The target was an HTH marR-type domain-containing protein from Lachnospiraceae.

Target sequence: MTSLNPTDQELTELFYQVVRQLNQLAKSFPQNVNPFSGQYKCLFLLDGVDFISQKALAAILEIRSPSLSELVSKLEKKGYITRRLSEKDKRTYILSITSEGKEEVRRVRSLRLKEHHELTDPLSGDDKQQLYQILTKIKDYYEQRGITK

Starting minibinder sequence: MSVKELIKRLAIEAARKGMTSDEMIKYIEENGVDIKKNLEEYIRVLKNLYDEGKIDPYNVYIDFAQ

Modelled complex:
């Protein structure tokens, strides 16, 4: 083992390798809890609100009403939401999340939080501090050049 | 500041603090936004933040996920 520092190329390639490994881990998440699926996106947008019309939700999601109706039907079949006709506009359904739907949101949230911890699990507190400082230097450099997203 | 921008800022702050959806809504209301009067704008702001990768649907801030 030599005491030589890694080359810029070696460091850059290692960085991309770690990023690829993290992306592969994210893709291994069970498909039935994919938070970016249309069903789960709808469910999560309903969490914490009393209700919303199906028409308004379709407009917000920028999808056609039959497409939303299909997603809503699947969530309703699972018991995660309820649907009723609006008293004020009988052409519009009102959507509400159920207690079972809220429980599913909490379950998936717990899985996502566990996923976020996996990057740092092998790191000591000192490692985390050093990594944070290093990443901040890189972030600040790119932001000075107008690269922020 | 518009109501849209205020909701956006407060939602990001709440996510950085690890708030649940119920806690986030309470936080936004405590900071001067009537969610009942601005419900569709609130949901639209959240949807846009999710799509942009600024927060995920679980109110966890994932700035680097872009």
């Amino acid at each position: 083992m030599t005491s030589l520092n890694p080359t810029d190329q070696e460091l850059t390639e290692l960085f991309y390798q770690v990023v690829r490994q993290l992306n592969q881990l994210a893709k291994s998440f069970p498909q039935n809890v994919n938070p970016f699926s249309g069903q789960y996106k709808c469910l999560f947008l309903l969490d914490g609100v009393d209700f919303i019309s199906q028409k308004a939700l379709a407009a917000i999601l920028e999808i056609r009403s039959p497409s939303l109706s299909e997603l809503v039907s699947k969530l309703e079949k699972k018991g995660y939401i309820t649907r009723r006709l609006s008293e004020k506009d009988k052409r519009t359904y009102i959507l509400s999340i159920t207690s079972e739907g809220k429980e599913e949101v909490r379950r998936v949230r717990s899985l996502r939080l566990k996923e976020h911890h996996e990057l740092t699990d092998p790191l000591s507190g000192d490692d985390k501090q050093q990594l944070y400082q290093i990443l901040t230097k890189i972030k600040d450099y790119y932001e000075q050049r107008g690269i922020t997203k | 500041m518009s109501v849209k921008e205020l909701i956006k800022r407060l939602a990001i702050e709440a996510a950085r603090k690890g708030m649940t959806s119920d806690e986030m809504i309470k936080y936004i209301e405590e900071n001067g936004v009537d969610i009942k009067k601005n419900l569709e704008e609130y949901i639209r702001v959240l949807k846009n933040l999710y799509d942009e990768g600024k927060i995920d649907p679980y109110n966890v801030y994932i700035d680097f996920a872009q």

All structures and mutational effects described here were computed, not measured by experiment.

## Variant 1: K54E and Y58A

Following K54E and Y58A, predicted affinity decreased relative to the starting design. In the binder's loop, Lys54 had only grazed target Lys149, whereas Tyr58 had rested against target Pro35, Phe44, Val108, Arg109 and Arg112, with a backbone hydrogen bond to Arg109. The variant could not be placed reliably on the target. Loss of the aromatic ring may have mattered in this setting, although its effect was not separated from the charge reversal.

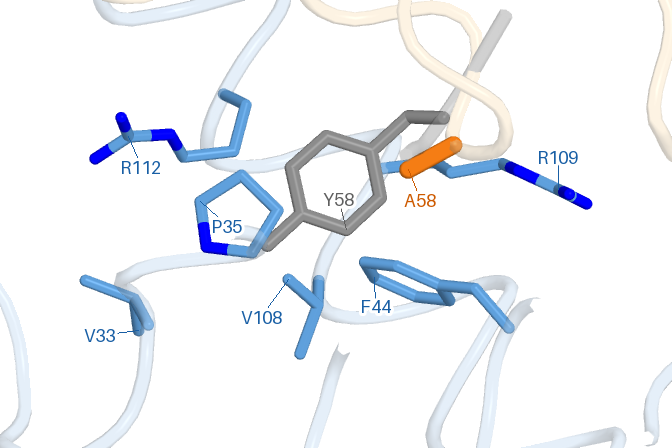
Y58A is shown near target Pro35, Phe44, Arg109 and Arg112, with the old side chain gray, the new one orange and the target's residues blue. The close-ups each come from a single predicted structure, whose polar contacts are dashed; the discussion ignores those that don't recur across predictions.

## Variant 2: N59H

N59H was predicted to impair binding relative to the current lead, still the starting design. Asn59, in the binder's fourth helix, had made marginal contact with target Arg109. The larger imidazole may have fitted poorly there, but the model gave no dependable arrangement against which to check this.

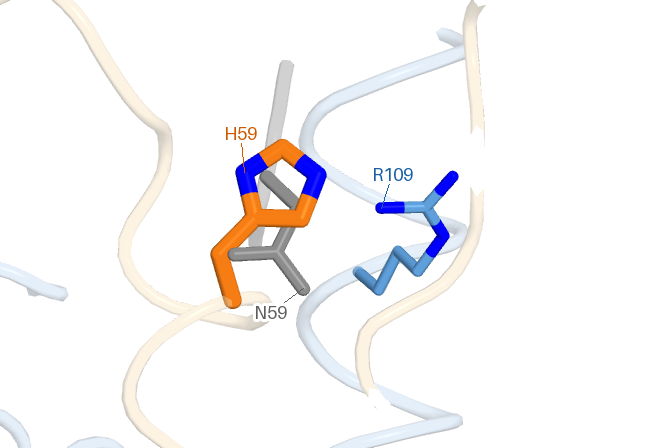
N59H is overlaid on the earlier design's pose beside target Arg109.

## Variant 3: K36Q, P57L and I62M

Together, K36Q, P57L and I62M weakened predicted binding. The binder's loop residues Lys36 and Pro57 had lightly touched the target, the former at Asp50 and the latter at Pro35, Phe36 and Phe44. Ile62, in the fourth helix, had lain against target His116. Replacing proline could have loosened the loop, but the new complex was too uncertain to implicate any one mutation.

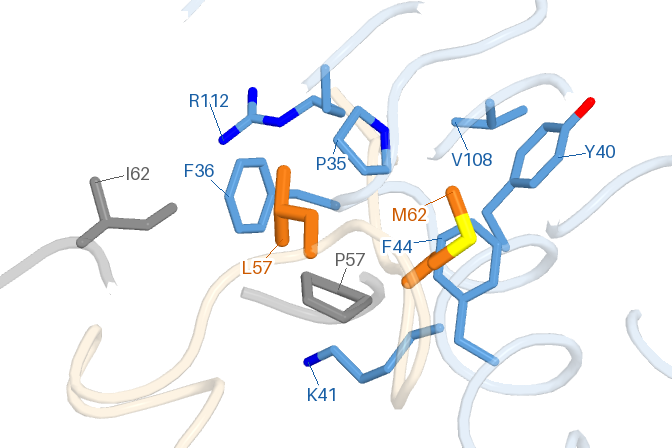
P57L and I62M are overlaid on the earlier pose near target Pro35, Phe36, Phe44 and Arg112.

## Variant 4: M19Y, S21N and P57V

Compared with the current lead, M19Y, S21N and P57V were predicted to reduce affinity. Binder Met19 had brushed target Arg109 from a loop, and Ser21, in the second helix, had hydrogen-bonded to target Asp47. No well-defined binding mode emerged. The loss of binder Pro57, shared with the preceding variant, again suggested a role for loop rigidity without establishing it.

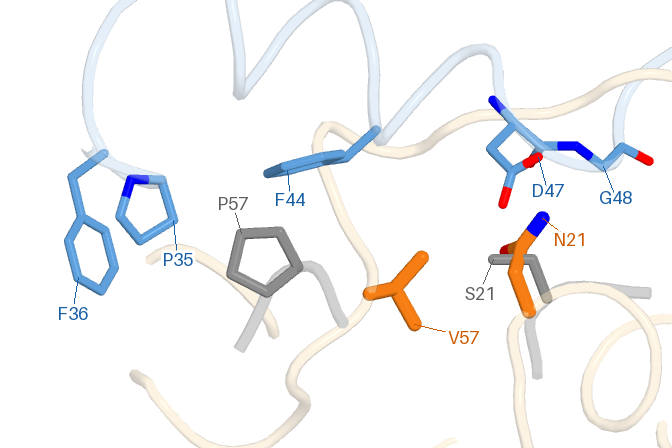
S21N and P57V are superimposed on the earlier pose with target Pro35, Phe36, Phe44 and Asp47.

## Variant 5: Y50N and Q66L

According to the structural model, Y50N and Q66L decreased binding. Tyr50, in the binder's third helix, had leaned on target Leu45, while the binder's terminal Gln66 had no consistent partner. The new contacts could not be assigned, but a small polar amide would plausibly have covered this hydrophobic site less well than an aromatic ring.

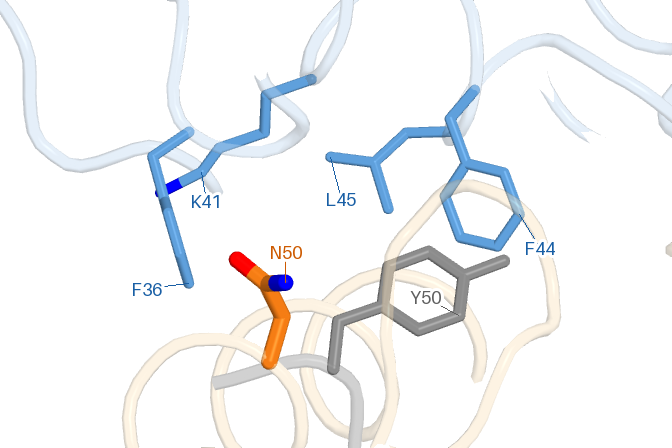
Y50N is shown among target Phe36, Lys41, Phe44 and Leu45.

## Variant 6: K54M, Y58K and N59D

After K54M, Y58K and N59D, computed affinity fell below that of the current lead. Of these binder positions, only 58 had engaged the target extensively. A lysine there would have brought positive charge near target Arg109 and Arg112, so repulsion was one possible cause, although the variant's orientation remained unresolved.

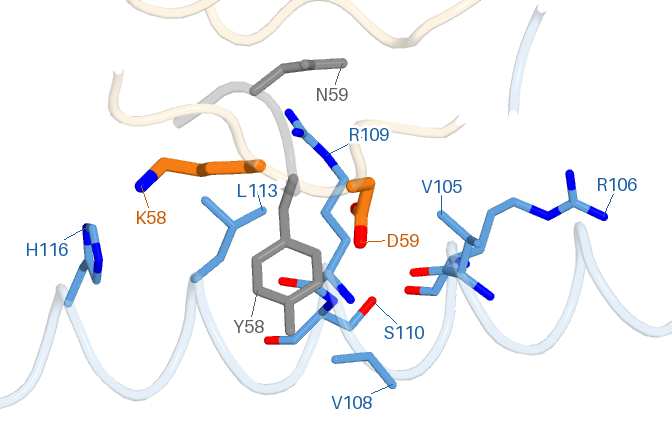
Y58K and N59D are overlaid on the earlier pose near target Val108, Arg109, Leu113 and His116.

## Variant 7: S21N, L39P and Y58A

The combination of S21N, L39P and Y58A was predicted to improve binding over the current lead. Binder Asn21 kept the hydrogen bond to target Asp47 and, being longer than serine, also reached the backbone of target Phe44. In the third helix, Pro39 gave up leucine's contact with target Val49. Binder Ala58 covered less surface than tyrosine but still met target Arg109 and Arg112 and retained its backbone hydrogen bond. Elsewhere, the backbone of binder Met19 bonded to target Arg109, and binder Glu40 and Leu46 settled against target Ile52 and Leu45, respectively.

Because S21N and Y58A had each appeared in a less favorable variant, their effects seemed to depend on the accompanying mutations. All three were carried forward in the new lead.

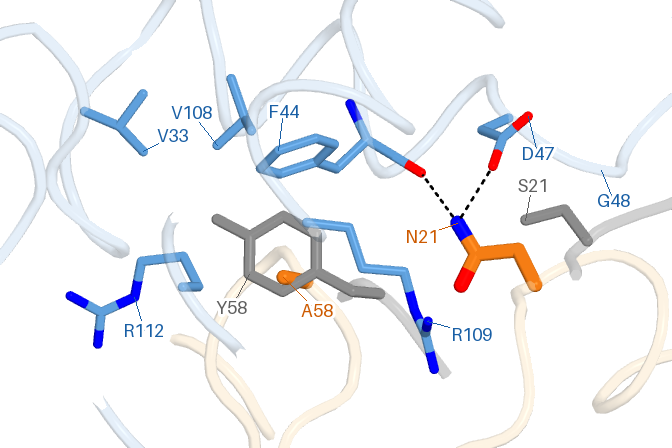
Y58A and S21N are shown with target Phe44, Asp47, Arg109 and Arg112.

## Variant 8: D22E

D22E strengthened predicted binding and was retained. At this position in the binder's second helix, both acids formed a salt bridge with target Lys102 while lying near the similarly charged target Asp47. Binder Asn21 lost its hydrogen bond to that aspartate. The extra methylene may have positioned the carboxylate better, but the contacts did not explain the gain.

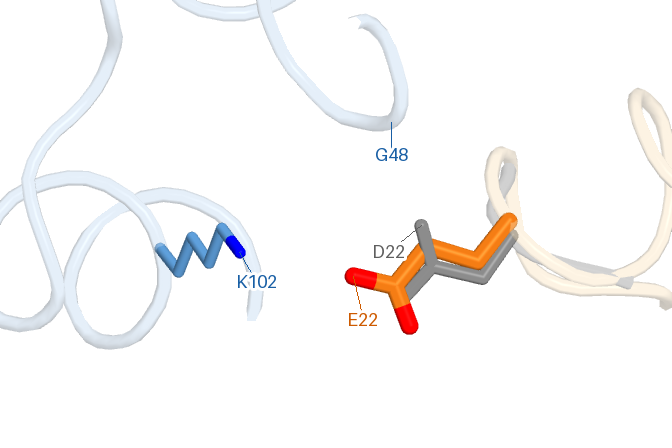
D22E is shown near target Gly48 and Lys102, with the old binder superimposed on the new pose.

## Variant 9: V60F

Relative to the current lead, V60F was predicted to lower affinity. In the binder's fourth helix, phenylalanine met the same target residues as valine, Leu113 and His116. Farther away, binder Asn21 exchanged its hydrogen bond to the backbone of target Phe44 for one to Asp47, although it no longer packed against that aspartate. Binder Glu22 switched its salt bridge from target Lys102 to Arg106. The bulkier ring thus appeared to disturb the interface without finding new partners.

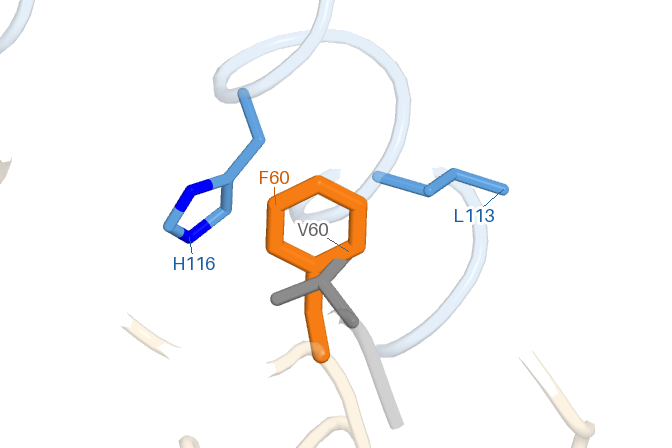
V60F is shown against target Leu113 and His116.

## Variant 10: L46R, N59H and D63N

In the structural model, L46R, N59H and D63N increased binding, and this variant became the current lead. The binder shifted on the target. In its third helix, where Leu46 had touched target Leu45, Arg46 lay along target Phe44 and hydrogen-bonded to its backbone, a role suited to a long side chain ending in hydrogen-bond donors. In the fourth helix, His59 moved from the edge of target Arg109 onto Pro35, and Asn63 grazed target Phe36, whereas aspartate had lacked a regular partner.

Binder Tyr50 also gained a hydrogen bond to the backbone of target Pro35, binder Glu22 traded target Lys102 for Arg106, and binder Asn21 lost its bond to target Phe44. No single mutation could be credited, and N59H alone had been unfavorable in the starting design.

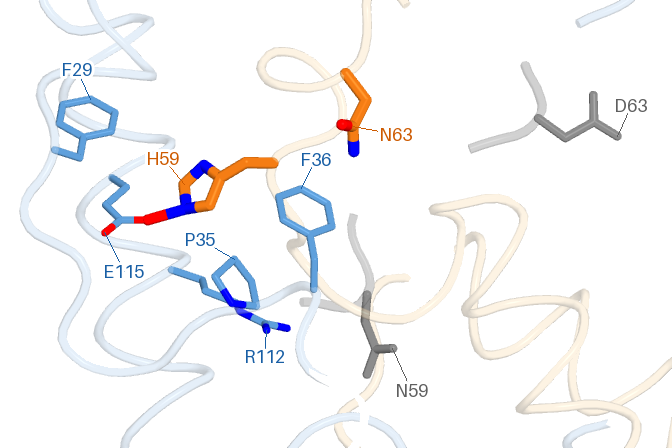
N59H and D63N are shown near target Phe29, Pro35 and Phe36, with the old binder overlaid on the new pose.

## Variant 11: R46E

Following R46E, predicted affinity decreased sharply against the current lead, and the binder no longer adopted a reliable position. Glutamate was shorter than arginine, opposite in charge and unable to donate a hydrogen bond to the backbone of target Phe44. Repulsion from target Asp47 may have added to the penalty.

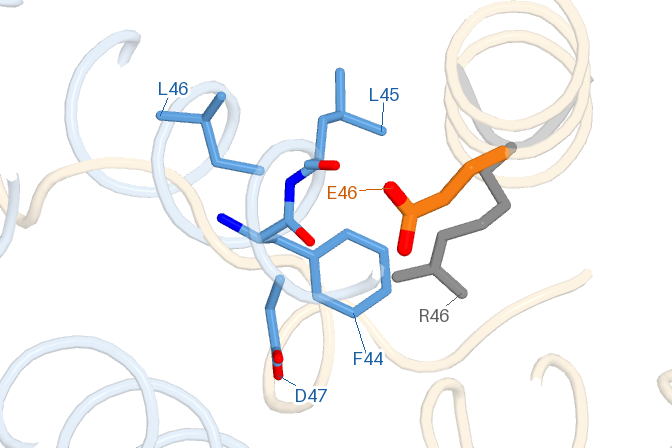
R46E is overlaid on the earlier pose beside target Phe44, Leu45 and Asp47.

## Variant 12: I43L

I43L was likely to impair binding, according to the prediction. Ile43, in the binder's third helix, had nestled among target Val49, Ile52 and Ile60. Leucine kept these partners and also reached target Leu45 and Gly48. However, binder Lys47 came close to the similarly charged target Lys41, and contacts present in the lead were lost, between binder Pro39 and target Val49 and between binder Asn21 and the backbone of target Asp47. Isoleucine's shape therefore seemed to matter more than the breadth of contact.

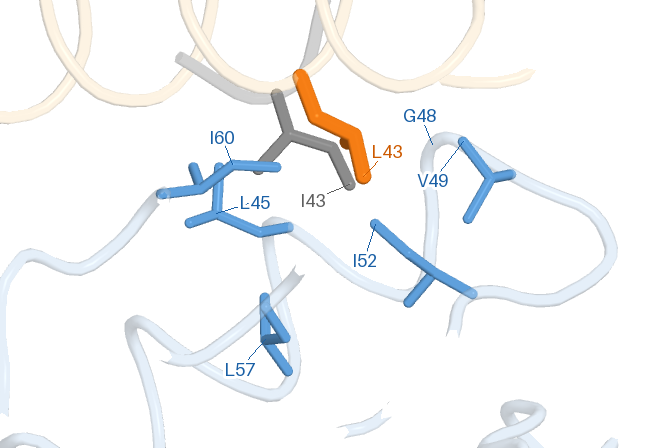
I43L is shown among target Leu45, Gly48, Val49, Ile52 and Ile60.

## Variant 13: R46K, P57D and A58L

R46K, P57D and A58L greatly weakened modelled binding. In the current lead, binder Pro57 had rested against target Arg109, Arg112 and Leu113, and the backbone of binder Ala58 had bonded to target His116. Lysine preserved the charge of binder Arg46 but lacked its branched hydrogen-bonding group, while the loop lost a rigid residue and gained charge and bulk. Any of these changes could have contributed, and no trustworthy complex was available to distinguish them.

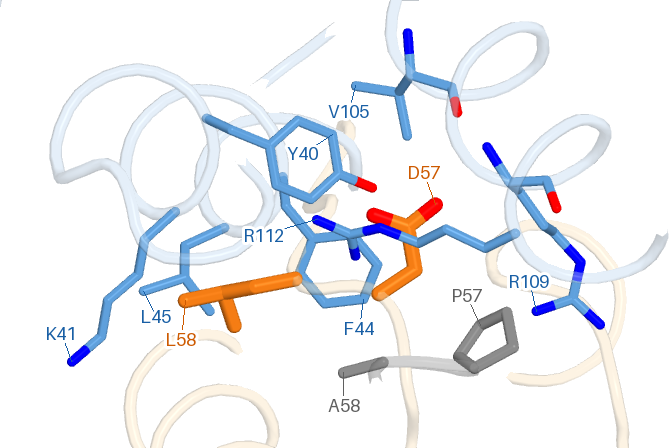
P57D and A58L are superimposed on the earlier pose with target Tyr40, Phe44, Arg109 and Arg112.

## Variant 14: I25V and A65F

Compared with the current lead, I25V and A65F were predicted to enhance affinity, and both were kept. Val25, in the binder's second helix, preserved isoleucine's contact with target Gly48. Near the binder's C-terminus, Ala65 had skimmed target Asn23, but Phe65 found no persistent partner.

These local contacts did not account for the gain, which may have been indirect. Binder Asn21 moved its hydrogen bond from the backbone of target Asp47 to that of Phe44, and binder Arg46 took up the Asp47 backbone. Binder Asp56 meanwhile released target Tyr40 and Phe44.

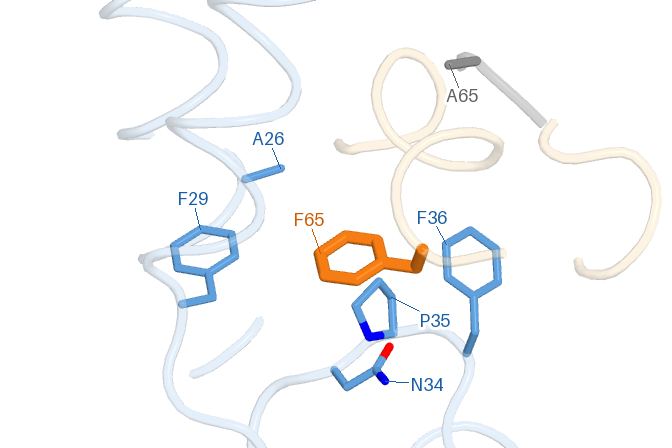
A65F is shown with target Ala26, Phe29, Pro35 and Phe36, with the old binder placed on the new pose.

## Variant 15: R46A

With R46A, computed affinity dropped far below that of the current lead. Truncation removed the binder side chain that had lain against target Phe44 and bonded to the backbone of target Asp47, and the binding mode became uncertain. Since alanine introduced no negative charge, the result suggested that arginine's own interactions mattered, beyond any repulsion caused by R46E.

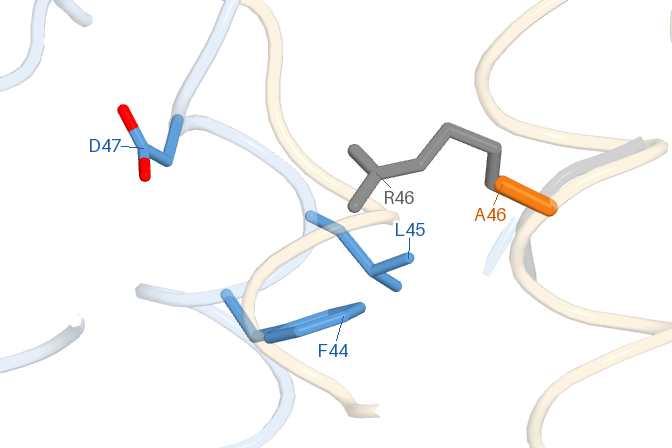
R46A is overlaid on the earlier pose near target Phe44, Leu45 and Asp47.

## Variant 16: V3L and V60F

After V3L and V60F, predicted affinity declined relative to the current lead. Position 3, in the binder's first helix, made no sustained contact with either side chain. Binder Val60 had by now left the interface, and phenylalanine only brushed target Arg112 and His116. Binder Arg46 gained a hydrogen bond to the backbone of target Leu45, but binder Tyr50 lost its bond to target Pro35. As when V60F was tested alone, the added bulk may have unsettled contacts elsewhere.

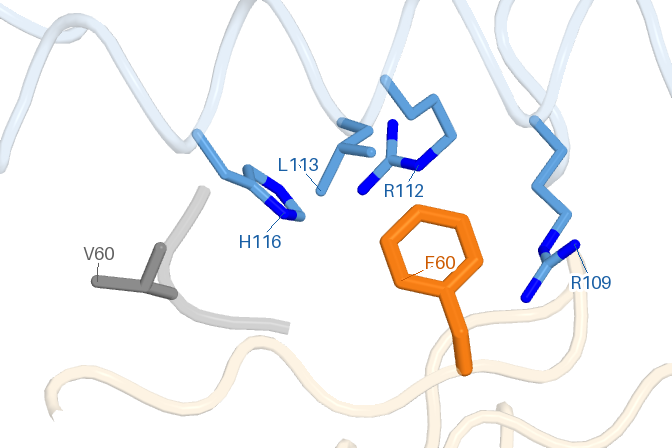
V60F is shown near target Arg112, Leu113 and His116, with the old binder superimposed on the new pose.

## The final design and the target's preferences

Variant 14 was the best design overall, with a confidently modelled interface and far better predicted binding than the start. It carried S21N, D22E, I25V, L39P, L46R, Y58A, N59H, D63N and A65F.

Final sequence: MSVKELIKRLAIEAARKGMTNEEMVKYIEENGVDIKKNPEEYIRVRKNLYDEGKIDPAHVYINFFQ

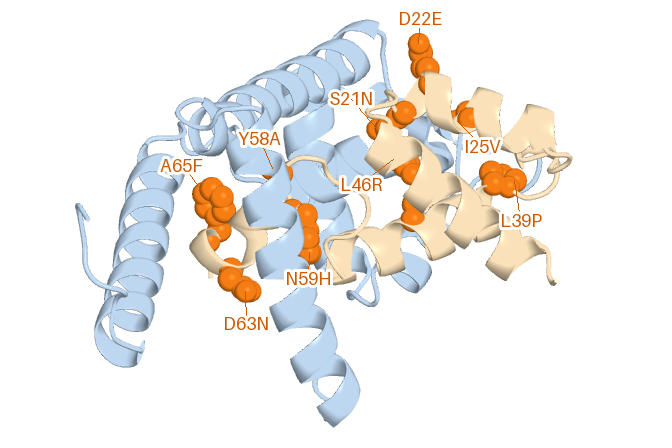
The final complex is shown with the target pale blue, the binder pale orange and the side chains that differ from the start as orange spheres.

The predictions favored an interface centered on the binder's third helix. Its clearest preference was arginine at position 46, which could both lie against target Phe44 and hydrogen-bond to the neighboring backbone. Isoleucine was preferred to leucine at position 43, facing target Val49, Ile52 and Ile60. An aromatic, hydrogen-bonding tyrosine appeared to suit position 50, where it met target Tyr40, Lys41 and Phe44 and bonded to the backbone of Pro35.

Around this core, the favored design placed an amide, binder Asn21, against target Phe44 and Asp47, and used glutamate rather than aspartate at position 22, opposite target Lys102. Binder Lys47, Asp51 and Asp56 formed salt bridges with target Glu62, Lys41 and Arg112, respectively. Binder Tyr61, Ile62 and Phe64 covered hydrophobic surface that included target Leu22, Phe36 and Val19. Support for these last two groups came from the modelled structure, since none of their members was mutated alone.

The predictions most strongly disfavored replacing binder Arg46 with a small or acidic residue, and they also disfavored phenylalanine at position 60. Every variant lacking binder Pro57 fared worse, although always alongside other mutations. Overall, they favored a close hydrophobic fit supported by hydrogen bonds to the target's backbone over added bulk or contact for its own sake.